User: What surface does this 81-residue minibinder cover on its target, a multidrug MFS transporter from Bacilli, or possibly one domain of it?

Target: MIFVTVGTHEQQFNRLIMEIDQLKANGRIDDEVFIQTGYSDYEPKHCQWTKFVSFDEMTNYIEKSRIVITHGGPASFLSVLEKHKSPIVVPRKFEFDEHVNNHQFDFAKRIQERGYGIYLVDDIKDLSETIKNFSDTNEDFVSNNTQFIDQFKIIIKDLMRSK

Starting binder: QKLKIMTIRKAIIQLLDAYDESENPEEFDVAEAFLEIAESNGGVDVFEGEDGELFTVEEFAEYAKETKLTPYDFHDNFFIN

This is the structural model for those sequences.
């Protein structure tokens, strides 16, 4: 199963939804596909879809899917990494009126450069090949920076003492 | 009376999403964002680390005011070595 989520941002993300639907229609995707479409207007013809899912439903789709495809919202792709899965991340772009800026790409790139297993898709035409070559690396996501937490305890103690 | 607890991880992920949705990231107030996150999650009192460390929402807000860190810096500090 492939799970696709575009988040709950009010701007359209039909560029991703339509590409997935077309890849399913032309046989480039063999998996069952489920798309959470949010506020986007395009209704898939060849994939299952719904506008919104509960938090528990989102978790279940992430856990059971072979591939999880997310928009570039940090909560979406970081939650996939927390399940020890490598997301395919398709950032929303300002030039397509999908987002107020291009920071989704910038943050996803920052996480990828730190060595986390993200498949970052900038050009939607690369999505088909990214799906075809997909390999889940199961990289661990660091839960806490314990060195920083120890410093933070000291910093907070001093800060609150002076207040 | 029971404290309402939220993990540091969830708080910082919500901080990142609030930042992602901001039209003016240069004017994004991290301290205010932590207060809003606490309120929107049912009136959270404390953020909890994975080893059981407890910090008040106010402690996070004061730290944000003092350091002027971005949401990306918060994520890097707490989760990336």
């Amino acid at each position: 199963m492939i799970f696709v989520t575009v988040g709950t941002h009010e701007q359209q993300f039909n560029r991703l939804i339509m590409e997935i639907d077309q890849l399913k229609a032309n046989g480039r995707i063999d998996d069952e596909v489920f798309i959470q479409t949010g506020y986007s207007d395009y209704e898939p013809k060849h994939c299952q879809w719904t506008k919104f899912v509960s938090f528990d439903e989102m978790t279940n789709y992430i856990e059971k899917s072979r591939i999880v495809i997310t928009h570039g919202g940090p909560a979406s792709f970081l939650s996939v990494l927390e399940k020890h899965k490598s997301p395919i991340v398709v950032p929303r772009k300002f030039e397509f009126d999908e987002h107020v800026n291009n920071h989704q790409f910038d943050f996803a790139k920052r996480i990828q450069e730190r060595g986390y297993g993200i498949y970052l898709v900038d050009d939607i035409k690369d999505l088909s090949e990214t799906i075809k070559n997909f390999s889940d690396t199961n990289e661990d996501f660091v839960s806490n920076n314990t060195q920083f937490i120890d410093q933070f305890k000291i910093i907070i103690k001093d800060l609150m003492r002076s207040k | 009376q029971k404290l309402k607890i939220m993990t540091i991880r969830k708080a910082i992920i919500q901080l990142l999403d609030a930042y992602d949705e901001s039209e003016n990231p240069e004017e994004f107030d991290v301290a205010e964002a932590f207060l809003e996150i606490a309120e929107s999650n049912g009136g959270v009192d404390v953020f909890e680390g994975e080893d059981g460390e407890l910090f008040t929402v106010e402690e996070f807000a004061e730290y944000a005011k003092e350091t002027k860190l971005t949401p990306y810096d918060f994520h890097d500090n707490f989760f990336i070595n």

Advisor: It covers two main patches. Binder helix 1 lies against the target's Pro74, Ala75 and the stretch from His99 to Phe107, while binder helix 3 meets a hydrophobic target helix bearing Phe152, Ile155, Ile156 and Leu159. Binder helix 4 reaches both patches and forms salt bridges with target Arg110 and Arg114. All structures and binding effects here are computed, not measured.

User: Is Glu58→Phe in the binder expected to increase its affinity?

Advisor: No; essentially no change is expected. Glu58, on helix 3, rests against target Met160, whereas the phenylalanine only grazes target Lys163. The ring apparently finds little surface to bury. The starting binder remains the parent sequence, the best so far and the basis for the next design.

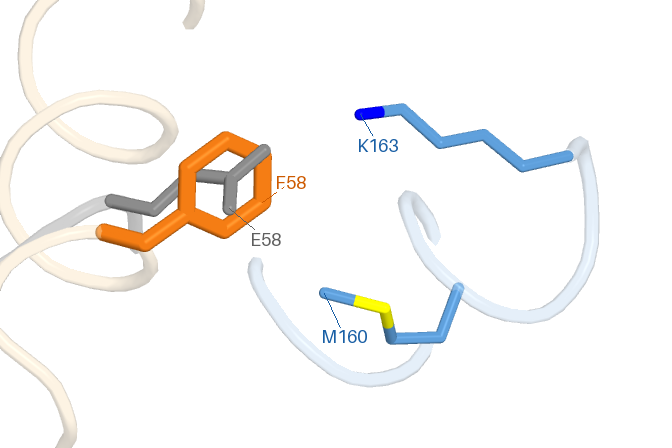
Glu58→Phe near target Met160 and Lys163, with the old side chain gray, the new one orange and target residues blue. The close-ups each come from a single predicted structure, whose polar contacts are dashed; some don't hold up in repeat predictions, and the text doesn't count them.

User: Up, down or flat: binding after Phe55→Val, Glu66→Tyr and Ile80→Ala?

Advisor: Up, by prediction. On strand 3, Val55 keeps the contact with target Phe152 but gives up Lys153. On helix 3, Tyr66 reaches target Ile155 as well as the Leu159 that glutamate touched. In the terminal loop, Ile80 hardly met the target, while Ala80 lies along target Val142, Ser143 and Asn144, with a backbone-to-backbone hydrogen bond to Val142. A smaller side chain may let that loop approach, though no edit can be credited alone. All three enter the parent sequence.

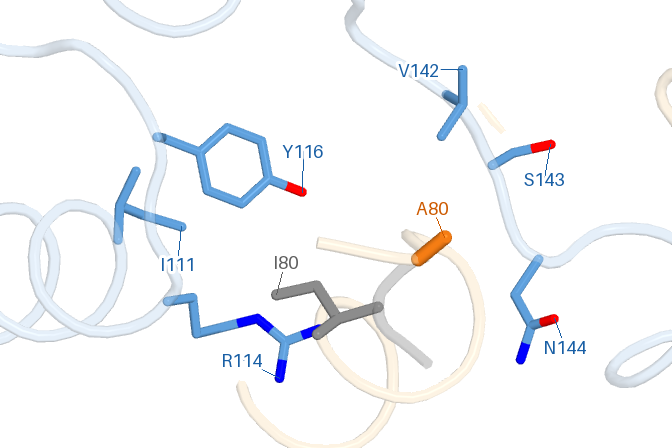
Ile80→Ala beside target Tyr116, Val142, Ser143 and Asn144.

User: After Leu16→Lys, Asp17→Leu and Tyr66→Gly, does it bind more or less avidly?

Advisor: Far less avidly, the prediction suggests. This design cannot be placed reliably, so its contacts are unknown. In the parent sequence, Leu16 on helix 1 sits against target Pro74 and Phe107, Asp17 hydrogen-bonds to the backbone of target Ala75, and Tyr66 covers target Ile155 and Leu159. Burying a charge, removing a hydrogen bond and putting glycine in a helix could each hurt. None is kept.

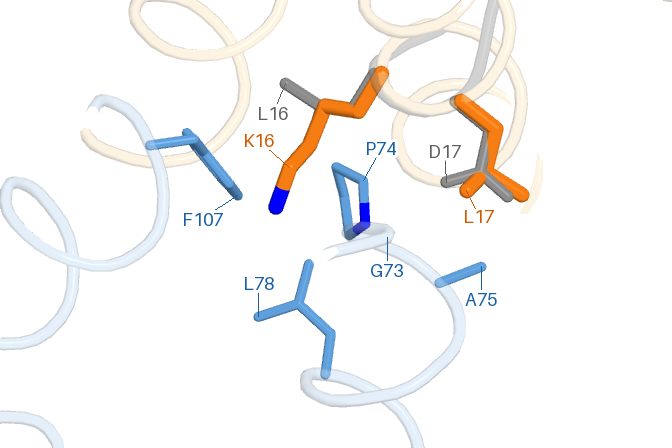
Leu16→Lys and Asp17→Leu, laid onto the parent sequence's pose, near target Pro74, Ala75 and Phe107.

User: Good or bad for binding: Glu62→Leu?

Advisor: Good, as modelled. Glu62 on helix 3 only brushes target Leu159 in the parent sequence, but leucine settles against both Ile156 and Leu159. A nonpolar side chain probably suits this greasy surface better than a carboxylate, which prefers water. Leu62 joins the parent sequence.

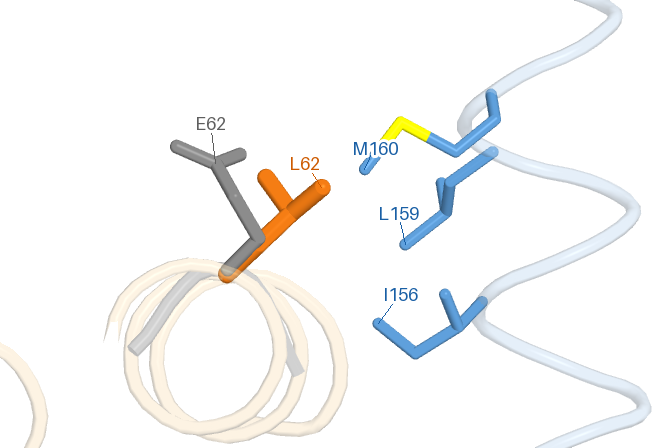
Glu62→Leu with target Ile156, Leu159 and Met160.

User: Are Glu50→Asp, His75→Phe and Ala80→Pro together expected to raise affinity?

Advisor: No; it is expected to stay about level. In its loop, Asp50 retains the backbone hydrogen bond to target Asn145 and now hydrogen-bonds to Ser143. On helix 4, Phe75 keeps histidine's contacts with target Phe107 and Ile111 and adds Leu78, Tyr116 and Phe141. Pro80 loses alanine's backbone bonds to target Tyr116 and Val142, meeting Arg114 and Asn144 instead. Gains and losses may cancel, but this design cannot separate them. The parent sequence stands.

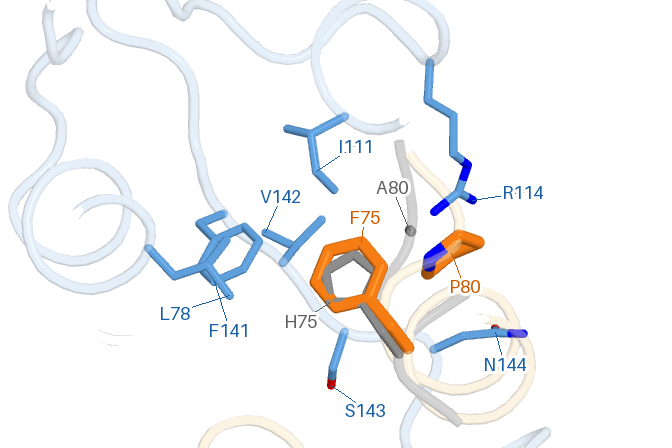
His75→Phe and Ala80→Pro among target Leu78, Ile111, Arg114, Phe141 and Val142.

User: Does binding go up, down or stay flat with Ala80→Pro alone?

Advisor: Down, in the prediction. The binder's position 80 again trades backbone bonds with target Tyr116 and Val142 for one with Arg114 and a contact with Asn144. Proline has no amide hydrogen and restricts the backbone, which probably spoils the pairing with Val142. Binder Phe79 picks up a bond to target Tyr116, apparently too little to compensate. Ala80 stays.

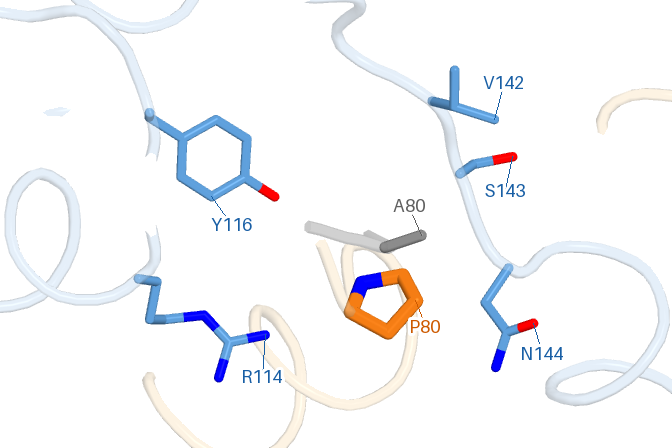
Ala80→Pro beside target Arg114, Tyr116, Val142 and Asn144.

User: With Tyr66→Lys, does the binder hold on more or less avidly?

Advisor: Less avidly, as computed. Lysine still touches target Leu159 but not Ile155, and binder Asp20 loses a backbone bond to target Asn101. A slender, charged chain seems to cover this hydrophobic patch less well than a ring. Tyr66 is retained.

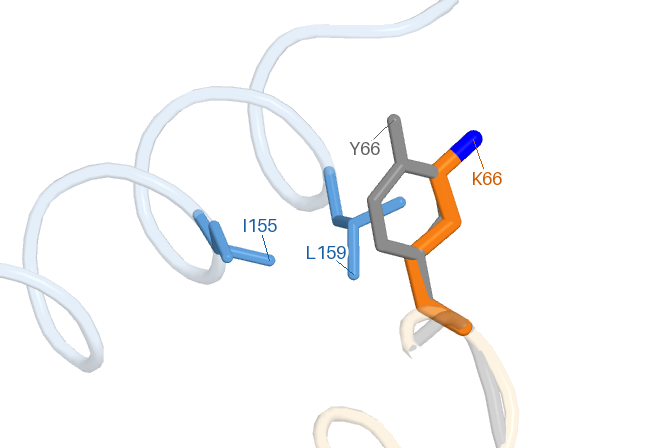
Tyr66→Lys with target Ile155 and Leu159.

User: Is Tyr72→Val good or bad for binding?

Advisor: Bad, by prediction. Both residues, on helix 4, contact target Phe107 and Arg110, so the partners alone do not explain it. Valine may offer them less surface, and it is less comfortable in helices. Some contacts elsewhere also go, including that of binder Tyr19 with target His103. The edit is dropped.

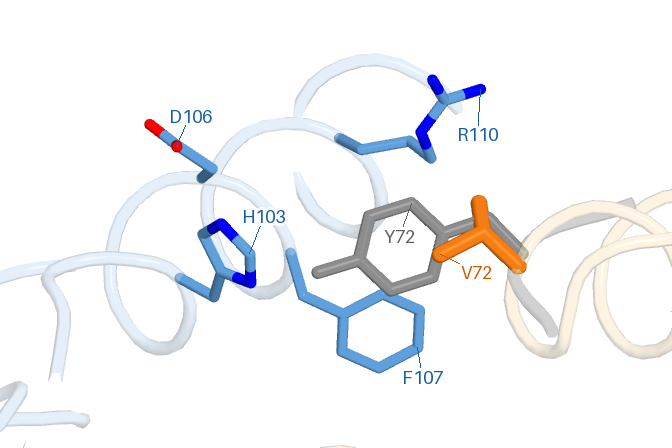
Tyr72→Val near target His103, Phe107 and Arg110.

User: Should Asn77→Ser increase affinity?

Advisor: No; little change is expected. Either side chain on helix 4 leans on target Phe148, which binder Tyr63 now also touches. The asparagine amide seems dispensable, but with no clear gain the parent sequence keeps it.

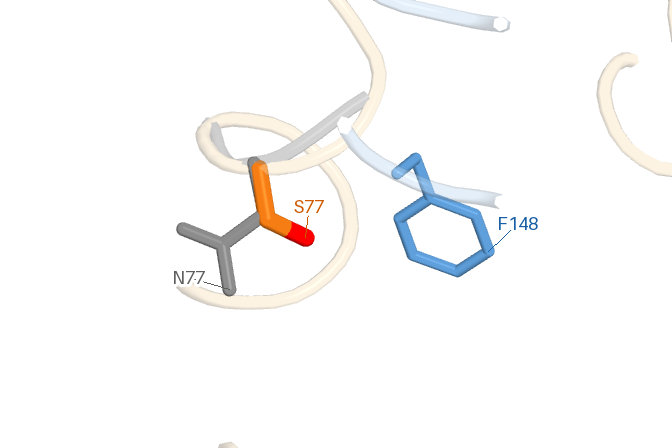
Asn77→Ser beside target Phe148.

User: Up, down or flat after Tyr66→Asp?

Advisor: Predicted binding goes down. Like lysine, aspartate keeps target Leu159 and loses Ile155, and the bond from binder Asp20 to target Asn101 again disappears. Since both charges fare worse, lost hydrophobic coverage is a likelier cause than the sign of the charge. Tyr66 remains.

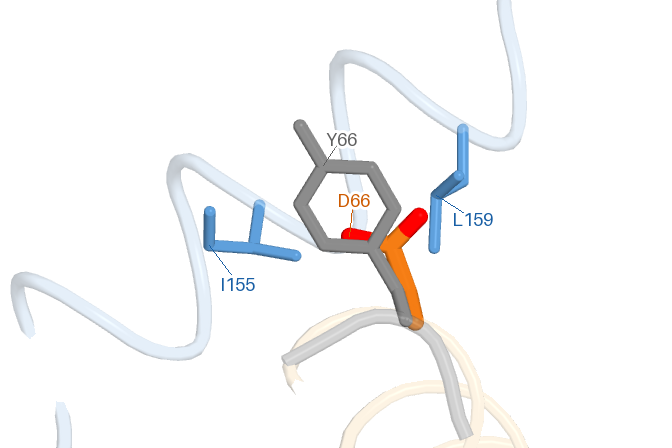
Tyr66→Asp with target Ile155 and Leu159.

User: After His75→Phe by itself, is binding more or less avid?

Advisor: More avid, the modelling suggests. Histidine touches target Phe107 and Ile111, while phenylalanine also reaches Leu78, Tyr116 and Phe141. Binder Arg9 gains a hydrogen bond to the backbone of target Phe141 too. The larger, nonpolar ring probably fills this hydrophobic pocket better, a benefit that Pro80 may have masked in the earlier combination. Phe75 enters the parent sequence.

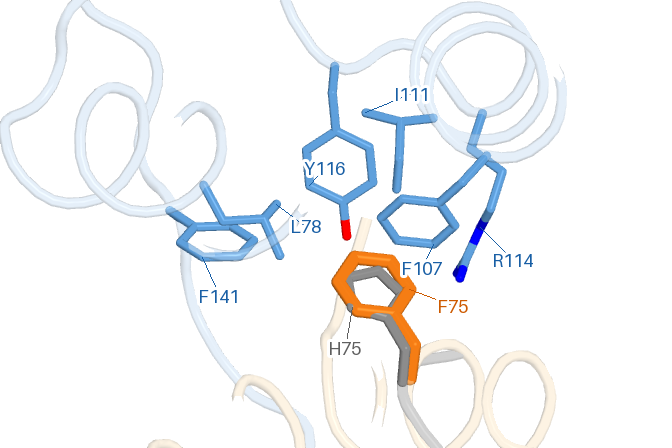
His75→Phe among target Leu78, Phe107, Ile111, Tyr116 and Phe141.

User: Good or bad for binding: Asp51→Trp?

Advisor: Very bad, as computed. Old and new residues alike only skim target Asn145 and Thr146 from a binder loop, and elsewhere binder Arg9 loses its bond to target Phe141. These contacts do not explain so large a drop. Asp51 stays.

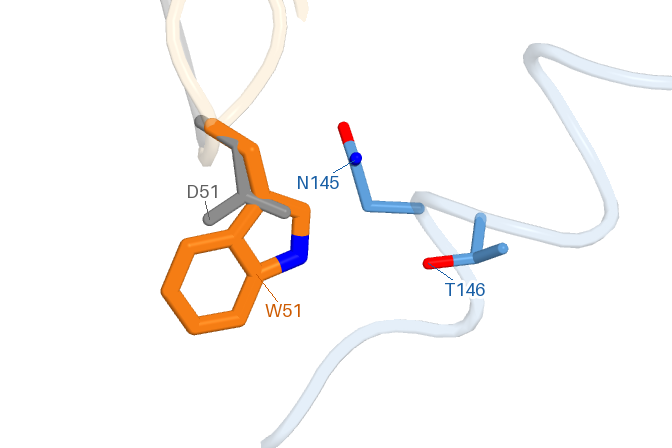
Asp51→Trp near target Asn145 and Thr146.

User: Is higher affinity expected from Ile13→Asn, Phe60→Tyr and Ala80→Met?

Advisor: No; a large decrease is expected. On helix 1, Asn13 swaps isoleucine's contact with target Ala75 for a hydrogen bond to Glu82. On helix 3, Tyr60 holds target Phe152 but loses Phe148. Met80 rests on target Arg114, without alanine's backbone bonds to Tyr116 and Val142. Lost nonpolar packing and a displaced loop could both contribute, in unknown shares. The parent sequence is unchanged.

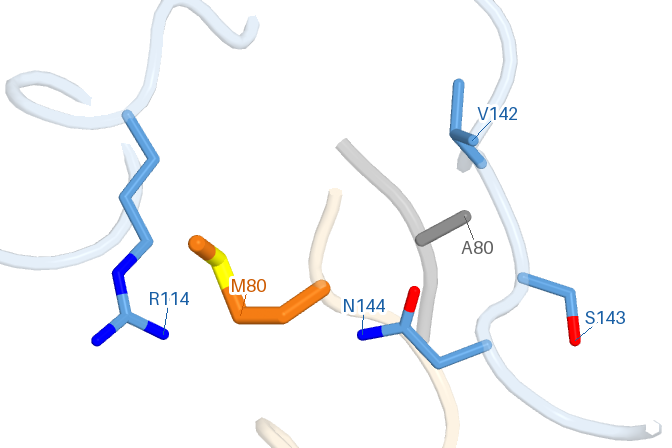
Ala80→Met beside target Arg114, Val142, Ser143 and Asn144.

User: With Phe75 now in place, is binding up, down or flat after Asn77→Ser?

Advisor: About flat again, by prediction. Serine preserves the contact with target Phe148, and binder Tyr63 once more gains one there. The nearby Phe75 does not seem to alter this tolerance, and the edit is not carried forward.

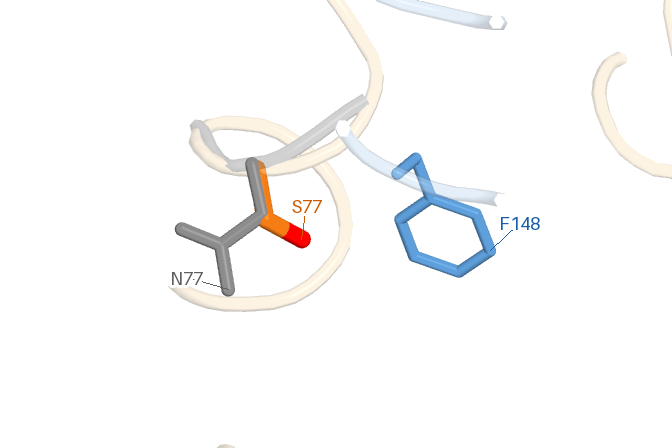
Asn77→Ser with target Phe148.

User: After Glu23→Asp, Leu62→Met and Tyr63→Arg, does it bind more or less avidly?

Advisor: Much less avidly, as modelled. The shorter Asp23, in a loop, scarcely reaches target Val100, which glutamate rested on. Met62 has no stable contact where leucine met target Ile156 and Leu159. Arg63 gives up tyrosine's packing against target Phe152, Ile155 and Ile156 for a hydrogen bond to the Leu159 backbone. Disruption of helix 3's hydrophobic face is a plausible cause, though no edit is isolated. All three are discarded.

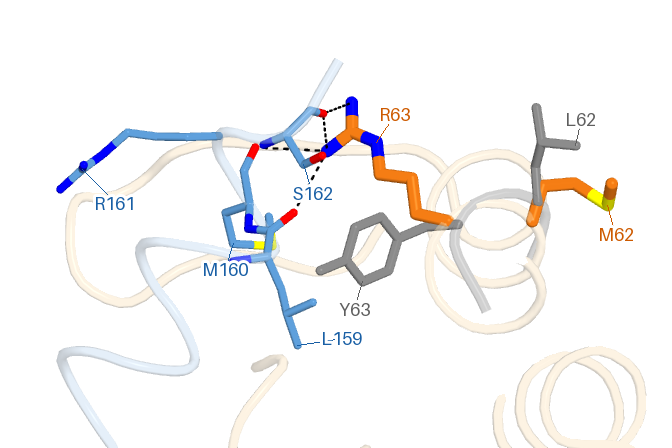
Tyr63→Arg and Leu62→Met near target Leu159 and Met160, with the old binder laid onto the new pose.

User: Are Tyr19→Ala, Phe60→Tyr and Phe75→Leu good or bad for binding?

Advisor: Bad, by a wide predicted margin. Ala19 on helix 1 loses tyrosine's contact with target His103. Tyr60 shifts from target Phe148 and Phe152 to Ile149. Leu75 retains target Leu78, Phe107 and Ile111 but misses Tyr116 and Phe141. Binder Leu16 and Asp17 also lose contacts. Aromatic packing appears to thin in several places at once, so the blame cannot be divided. The parent sequence stands.

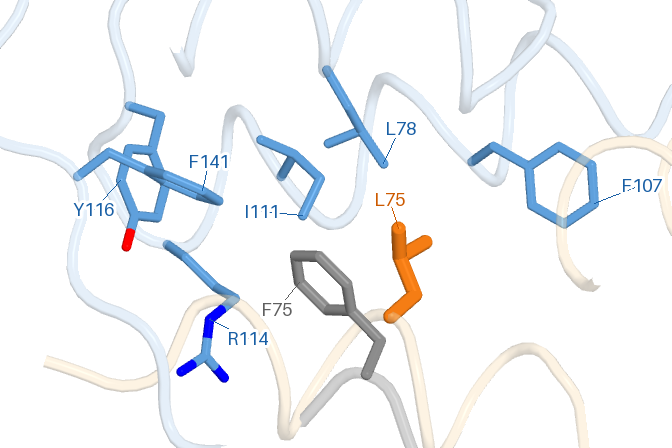
Phe75→Leu among target Leu78, Phe107, Ile111, Tyr116 and Phe141.

User: Is Leu16→Met expected to increase affinity?

Advisor: No; about the same affinity is expected. Methionine lies against target Pro74 and Phe107 just as leucine does, suggesting that a similarly sized nonpolar side chain suffices. New contacts nearby, such as binder Ile13 with target Leu78, bring no clear benefit. Leu16 stays.

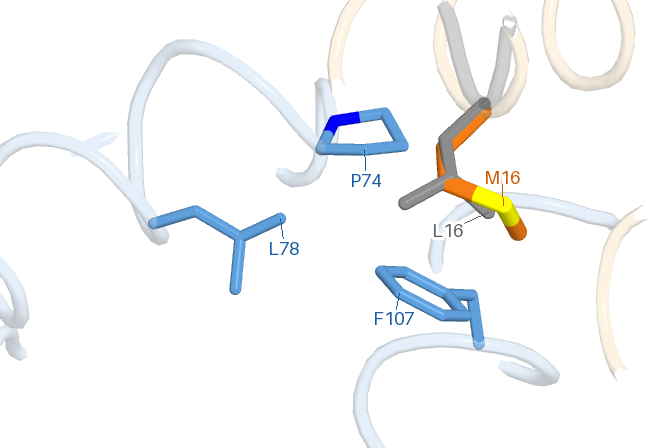
Leu16→Met with target Pro74, Leu78 and Phe107.

User: Which design is best overall?

Advisor: The one carrying Phe55→Val, Glu62→Leu, Glu66→Tyr, His75→Phe and Ile80→Ala, which is predicted to bind far better than the starting binder.

Final binder: QKLKIMTIRKAIIQLLDAYDESENPEEFDVAEAFLEIAESNGGVDVFEGEDGELVTVEEFALYAKYTKLTPYDFFDNFFAN

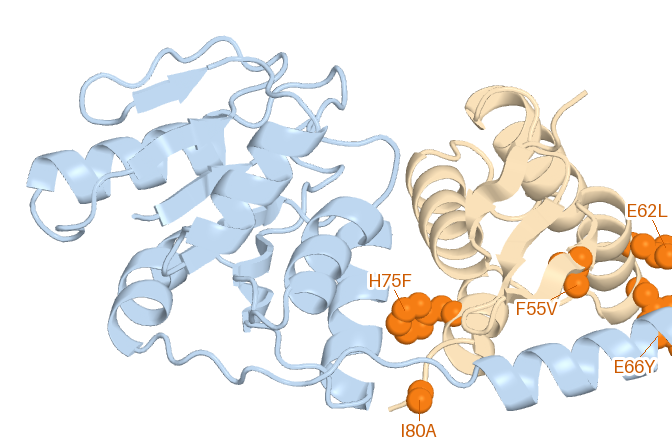
The whole final complex, with the target pale blue, the binder pale orange and side chains that differ from the start as orange spheres.

User: What does this target want from a binder?

Advisor: The predictions favor hydrophobic coverage of two sites. In the target pocket formed by Leu78, Phe107, Ile111, Tyr116 and Phe141, they prefer phenylalanine to histidine at binder position 75. Along target Ile155, Ile156 and Leu159, they prefer leucine at binder position 62 and tyrosine at 66 to the charged residues tried. Tyrosine also beats valine at binder position 72, against target Phe107 and Arg110. Single edits support each of these choices.

They also favor alanine at binder position 80, where the backbone pairs with target Val142, although only the comparison with proline is isolated. Binder Tyr19, Phe60 and Tyr63 supply further aromatic packing, and Asp17 bonds to the backbone of target Ala75, but their importance is inferred from combined edits. Binder Arg9, Asp20 and Asp76 make polar contacts in the modelled complex that no edit tests directly. There is some freedom at binder position 16, for leucine or methionine, and at 77, for asparagine or serine.

In the binder, the predictions argue against charge on the hydrophobic face of helix 3, proline at 80 and tryptophan at 51. A large ring appears to help where the target offers nonpolar surface to cover, and brings no predicted gain where it only skims the edge.